# Mutating a nanobody against a PTS sugar transporter subunit IIB

The nanobody covers a surface made of the target's last helix, the acidic end of the chain just beyond it, and a neighboring strand with the loop that leads into it. The target is subunit IIB of a PTS sugar transporter from Coriobacteriales. All structures and outcomes here are computed rather than measured, and each change in binding reflects how a model rates the predicted interface.

Target sequence: MANKRVIIACGNGVATSTVVAAKVKDYCAANGVSIDVTQCRMIELHDKADDYDLVVTTGKFSDPDIKTPCIMAISLLTGINEEPTLQKIVAALQD

Starting nanobody: QVQLQESGGGLVQAGGSLRLSCAASERISSDYVLGWFRQAPGREREFLAQINWSTGRTYYAESVKDRTTISRDNAKNTVYLEMNNLNADDTGIYFCAARRRRRPGGDYEWDYWGQGTQVTVSS

The predicted pose of the binder on its target:
Amino acid sequence: MANKRVIIACGNGVATSTVVAAKVKDYCAANGVSIDVTQCRMIELHDKADDYDLVVTTGKFSDPDIKTPCIMAISLLTGINEEPTLQKIVAALQD
Amino acid sequence: QVQLQESGGGLVQAGGSLRLSCAASERISSDYVLGWFRQAPGREREFLAQINWSTGRTYYAESVKDRTTISRDNAKNTVYLEMNNLNADDTGIYFCAARRRRRPGGDYEWDYWGQGTQVTVSS
Repeated sequence: MANKRVIIACGNGVATSTVVAAKVKDYCAANGVSIDVTQCRMIELHDKADDYDLVVTTGKFSDPDIKTPCIMAISLLTGINEEPTLQKIVAALQD
Repeated sequence: QVQLQESGGGLVQAGGSLRLSCAASERISSDYVLGWFRQAPGREREFLAQINWSTGRTYYAESVKDRTTISRDNAKNTVYLEMNNLNADDTGIYFCAARRRRRPGGDYEWDYWGQGTQVTVSS
């Protein structure tokens, strides 16, 4: 049984990526979704994204050759209005 | 371009139930997810439920999952929303929406929206 694989890219360094990863992992688990999280730099997404089930970023990411969905989650850095973003993440993994 | 049309709204008594339908203008491909949202006056649009068109897998917002059912009929190109034990807070415009599961370019958006159907819950 394989977990869903989520890659998270933030431009703000490891500490902020870790906070985002923890929030996503905790919310997914609360909704019955177990995930494996990988953190990377934004520039690395073009090479890595299609190895994963979901991309979560705090910056804009778009690549016409990439099929993996991307959700921009700046709300998880600011802490303001997080629930809609977290719900969207679970919905994307549960489709 | 897919067009979505909701029906089944109207006036409902508190404690009652609603059953909404959403018909698509053309055959929906297997890579789509259909969903329902609502918008109460003065509030942001709220996700309620979604269903994978191909597999029938569902996901519900926590706030409504105990009284809500989404279903689909592939042959009729239609998705349904059923919600029980209605109260005044359920009053609003209910929208059907559709998105692809995986899109070239990685964007995550609901691609198509219906015009909405009004549901009003009276006491």

Residues are numbered sequentially along each chain, without an antibody numbering scheme. Every mutation is in the nanobody, and each variant is built on and compared with the reference, the best design so far.

1. What happens when CDR3 takes R99H+R101Y+G105Y? The variant scores below the reference. In the starting design, R99 and R101 both form salt bridges with target D95, and the backbone of G105 hydrogen-bonds to that of target I66. The variant has no reliable binding position. Lost charge pairing or a bulky ring in place of glycine could be responsible, but the three mutations cannot be separated here.

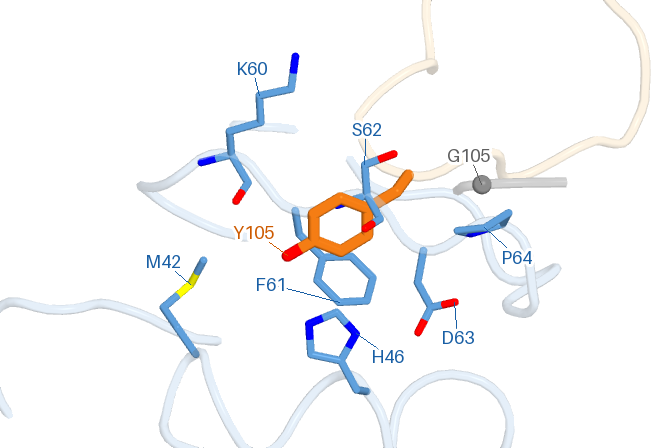
G105Y, overlaid on the reference pose, is shown near target F61, S62, D63 and P64, with the old side chain gray, the new one orange and target residues blue. Dashes in these pictures mark polar contacts in a single prediction; the discussion ignores those that don't recur across predictions.

2. How does R101Y fare alone? It is predicted to destabilize the complex. Arginine lies against target D95 and pairs with its negative charge, whereas with tyrosine the model cannot settle on a binding mode. Tyrosine can donate a hydrogen bond but has no positive charge, which suggests that this salt bridge matters even with R99 still present.

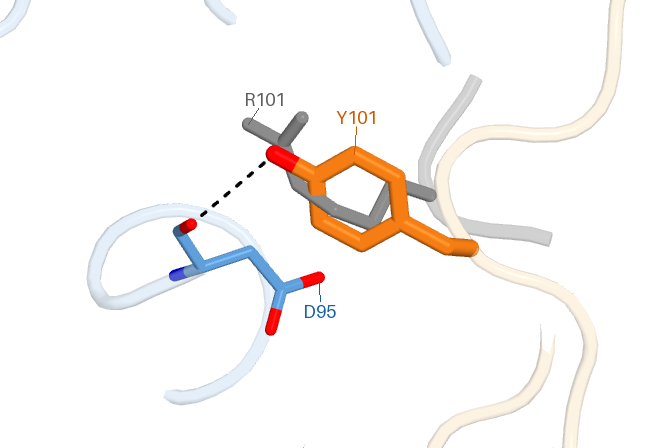
R101Y is shown with target D95.

3. What about R99Y+G106R, also in CDR3? This pair scores below the reference. R99 supplies the other salt bridge to target D95, and G106 makes a backbone hydrogen bond with C70 on the target's strand. The variant's placement is uncertain. Tyrosine gives up the charge, and arginine may crowd a close backbone approach, so either could be at fault.

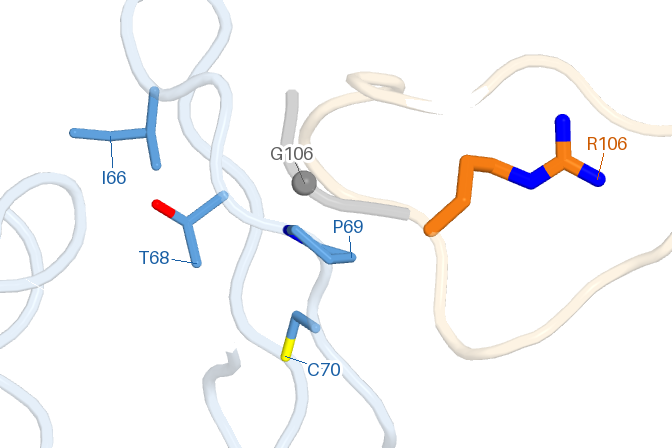
G106R is overlaid on the reference pose beside target I66, T68, P69 and C70.

4. What does Y108I do in CDR3? The model expects it to destabilize the complex. Y108 rests against target P69, I71, K88 and A92, between strand and helix, and its backbone hydrogen-bonds to C70. Isoleucine keeps a nonpolar surface, yet yields no dependable pose. With the rest of the loop unchanged, it may fit this patch less well than the ring does.

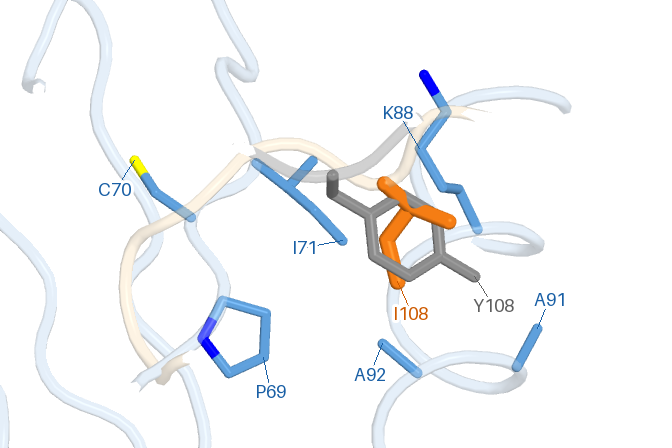
Y108I is overlaid on the reference pose among target P69, C70, I71, K88, A91 and A92.

5. How does S30D+D107T+Y108V, spanning CDR1 and CDR3, compare? It scores below the reference. S30 has no persistent target contact, D107 only grazes target F61 and C70, and Y108 fills the patch between strand and helix. The model is unsure where the variant sits. Valine's smaller size is one possible cause, but the accompanying charge changes prevent a verdict on it.

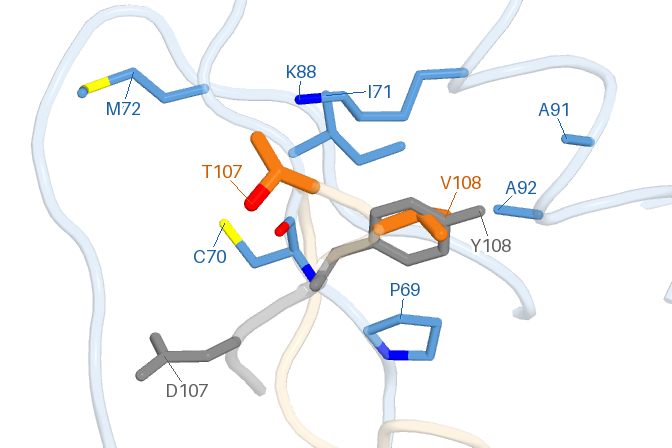
Y108V and D107T are overlaid on the reference pose near target P69, C70, I71, M72 and K88.

6. Where does R57T+Y59F+R101H, in CDR2 and CDR3, land? It also scores below the reference. R57 touches target Q94 but lies near the like charge of K4, while Y59 covers Q87, V90, A91 and Q94 on the helix. No clear pose emerges. Threonine removes a possible repulsion and phenylalanine keeps the ring, so the mostly neutral histidine, replacing a partner of target D95, is a plausible suspect in light of variant 2.

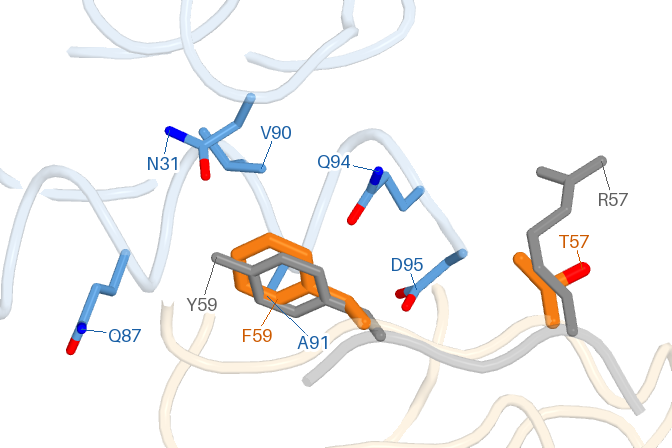
Y59F and R57T are shown with target N31, Q87, V90, A91, Q94 and D95.

7. What follows from R57S+R102N+G106E in the same two loops? The combination is predicted to destabilize the complex. Besides shortening R57, it replaces R102, which brushes target D50, K67, T68 and P69, and puts a charged side chain on G106, the backbone partner of target C70. The variant cannot be placed reliably. Losing that glycine may hurt, though no variant tests it alone.

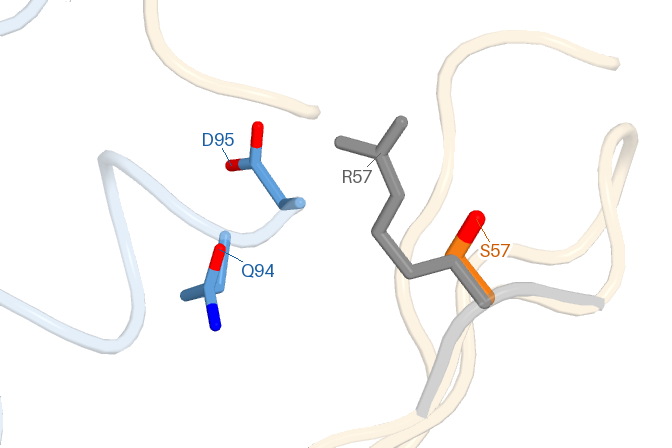
R57S is overlaid on the reference pose near target Q94 and D95.

8. What is the effect of T55E in CDR2? It scores above the reference and is carried forward. Neither threonine nor glutamate holds a steady contact with the target, so direct contacts do not explain the gain. The added negative charge might act indirectly, perhaps on the conformation of CDR2.

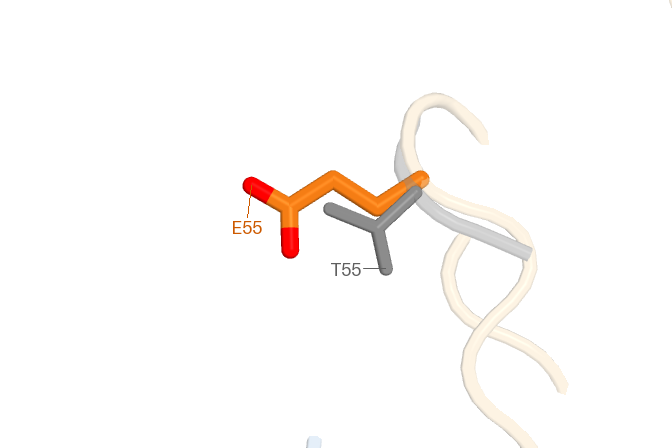
T55E is shown with no target residue close enough to draw.

9. With E55 in place, how does Y108K fare? It scores far below the new reference. There, Y108 packs against target I71, K88 and A92, but the lysine variant has no trustworthy pose. A positive charge probably suits this site poorly, since it would sit on nonpolar surface and beside the target's own K88.

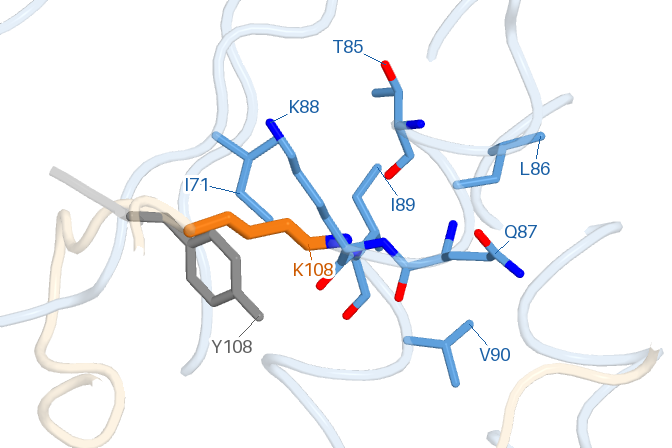
Y108K is overlaid on the reference pose near target I71, Q87, K88 and I89.

10. What about V33I+Y59L+R102Q, one mutation in each CDR? It is predicted to destabilize the complex greatly. In the reference, V33 touches target D95, Y59 lies on V90 and A91, and R102 rests on K67 while hydrogen-bonding to T68. The variant's position is unresolved. Extra bulk at 33, a lost ring at 59 and a shorter reach at 102 could each contribute.

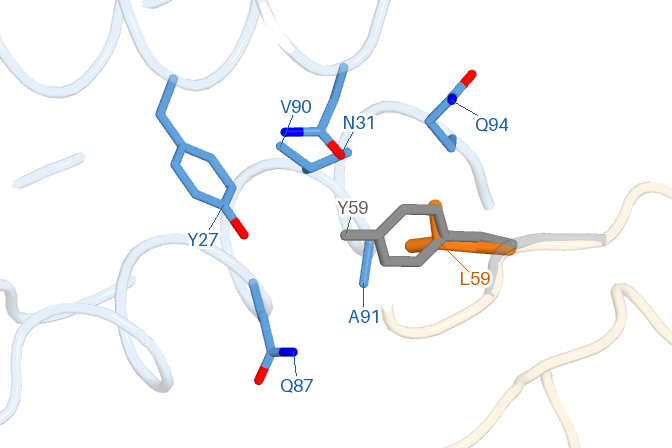
Y59L is overlaid on the reference pose near target Y27, N31, Q87, V90, A91 and Q94.

11. What does R103A do in CDR3? It scores far below the reference. R103 only skims target I66 and K67, yet with alanine the model finds no convincing pose. Such light contacts do not explain so large a drop. The effect may run through the loop's shape or charge, and so depend on neighboring residues.

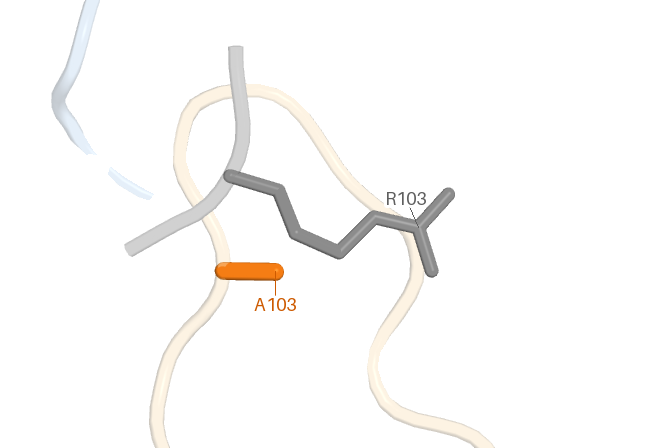
R103A is shown with no target residue near enough to appear.

12. How does the CDR3 pair R100G+Y108V compare? A large destabilization of the complex is predicted. R100 has no lasting target contact, while Y108 covers target I71, K88 and A92, and the variant lacks a well-defined pose. Glycine could loosen the loop just as valine shrinks its packing surface, but their separate effects are unknown.

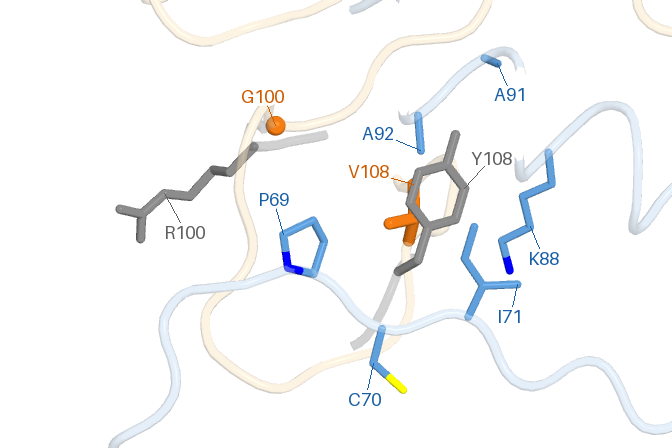
Y108V and R100G are shown with target P69, C70, I71, K88, A91 and A92.

13. What happens with Y59R in CDR2? The variant scores far below the reference. Tyrosine packs against V90 and A91 on the target's helix, and with arginine the binding position becomes uncertain. These small nonpolar residues probably favor a broad ring over a flexible, charged side chain.

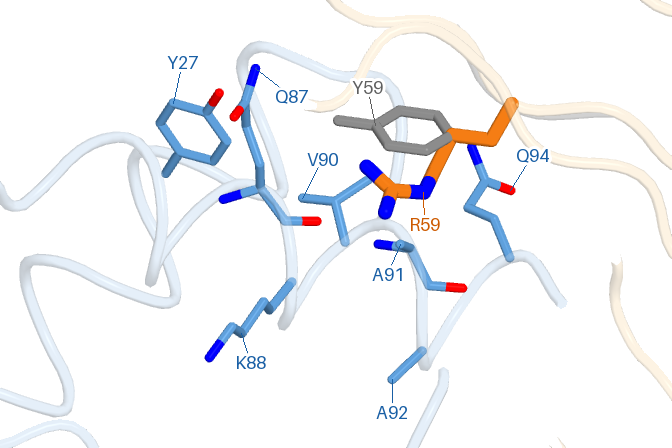
Y59R is overlaid on the reference pose near target Y27, Q87, V90, A91 and Q94.

14. What comes of R103A+Y108V+D111Q, all in CDR3? The trio is predicted to stabilize the complex and becomes the reference. V108 packs against target P69, I71 and K88, where tyrosine touched I71, K88 and A92. A103 still only skims target I66 and K67, and Q111, like the aspartate before it, makes no steady contact. Meanwhile, the nanobody's unchanged E109 gains a salt bridge with target K88. R103A and Y108V both appeared in lower-scoring variants, so their effects seem to depend on context. The loop may settle differently with all three mutations, and none can take the credit alone.

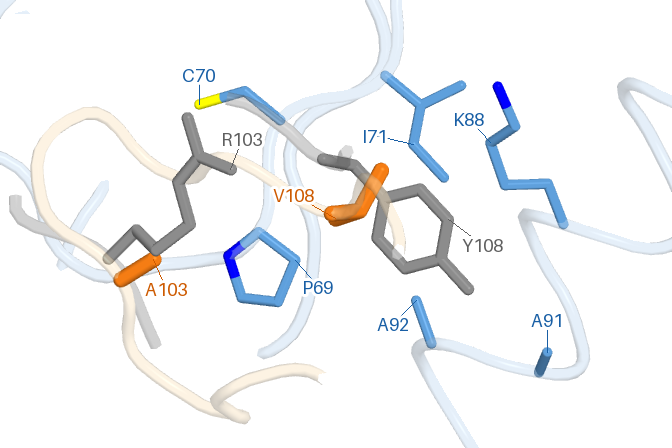
Y108V and R103A are shown with target P69, C70, I71, K88, A91 and A92.

15. How does S29D in CDR1 fare on this background? It scores below the reference. Neither serine nor aspartate makes a consistent target contact, which leaves the decline unexplained at the interface. Compared with T55E, it shows that adding negative charge away from the contacts is no general recipe.

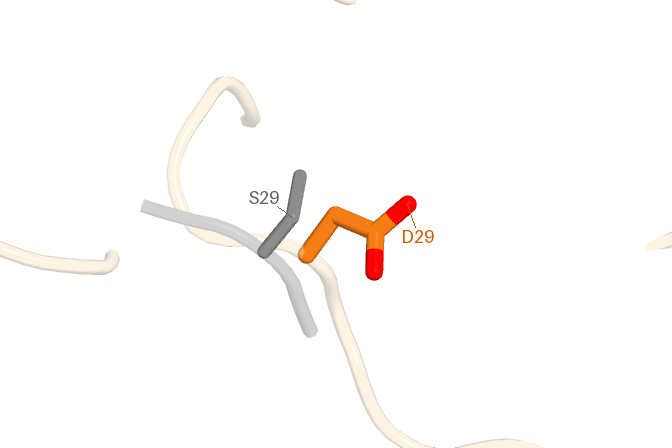
S29D is shown with no target residue within drawing range.

16. What does Y59D do in CDR2? It is predicted to destabilize the complex severely. Y59 now lies against target V90, A91 and Q94, whereas the aspartate variant cannot be positioned with any certainty. A short, charged side chain would cover little of this helix face. Since arginine also scores poorly here, nonpolar coverage seems to matter more than the sign of the charge.

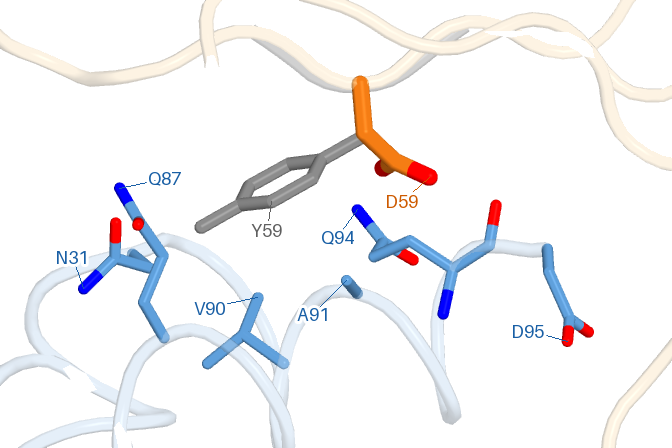
Y59D is overlaid on the reference pose near target N31, Q87, V90, A91, Q94 and D95.

17. What is the result of L34M+W110Y, in CDR1 and CDR3? The pair scores above the reference and is kept. Neither position steadily touches the target before or after, and Y59 loses its contact with target Q94. The contacts therefore do not account for the gain. Altered packing within the nanobody may support the loops, through either mutation or both.

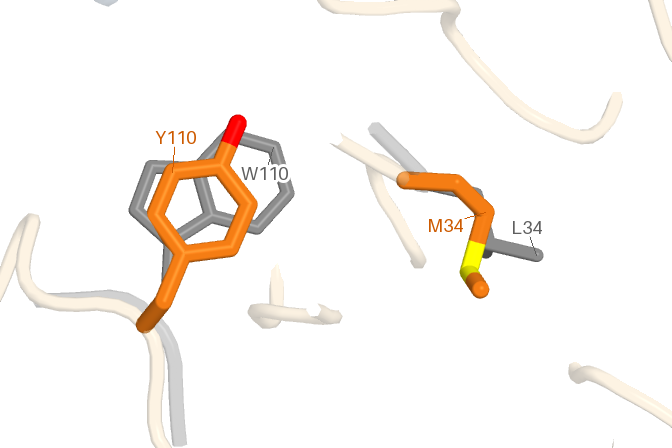
L34M and W110Y are shown with no target residue close enough to include.

The best design is variant 17, which carries L34M+T55E+R103A+Y108V+W110Y+D111Q. It scores far above the starting nanobody, and its interface is predicted with confidence.

Final nanobody: QVQLQESGGGLVQAGGSLRLSCAASERISSDYVMGWFRQAPGREREFLAQINWSEGRTYYAESVKDRTTISRDNAKNTVYLEMNNLNADDTGIYFCAARRRRAPGGDVEYQYWGQGTQVTVSS

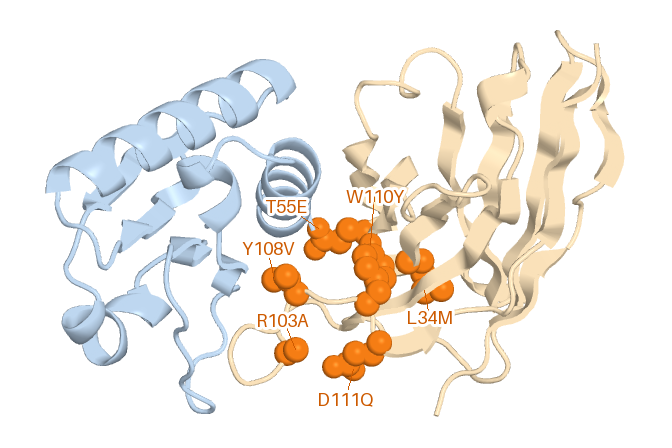
The final complex is shown with the target pale blue, the nanobody pale orange and the side chains that differ from the start as orange spheres.

Against this target, the predictions favor positive charge around the terminal D95. Nanobody R99 and R101 form salt bridges with it, V33 packs against it, and R57 hydrogen-bonds to the target backbone at Q94 and D95. Along the helix, they favor the ring of Y59 over target V90 and A91, supported by F47 against Q87 and a hydrogen bond from Q50 to the backbone of A91.

At the target's strand and loop, the favored design keeps G105 and G106 for backbone hydrogen bonds to I66 and C70, with R102 against K67. Position 108 suits an uncharged packing residue, either tyrosine or, alongside A103 and Q111, valine against target P69 and I71. In that arrangement, the acidic E109 pairs with target K88.

The predictions argue against charge at nanobody position 59, lysine at 108 and loss of the arginine at 101. They also disfavor replacing R99 or either glycine, though those changes appear only in combinations. Positions with little or no target contact can shift the predicted binding either way, so they are best judged together with their neighbors.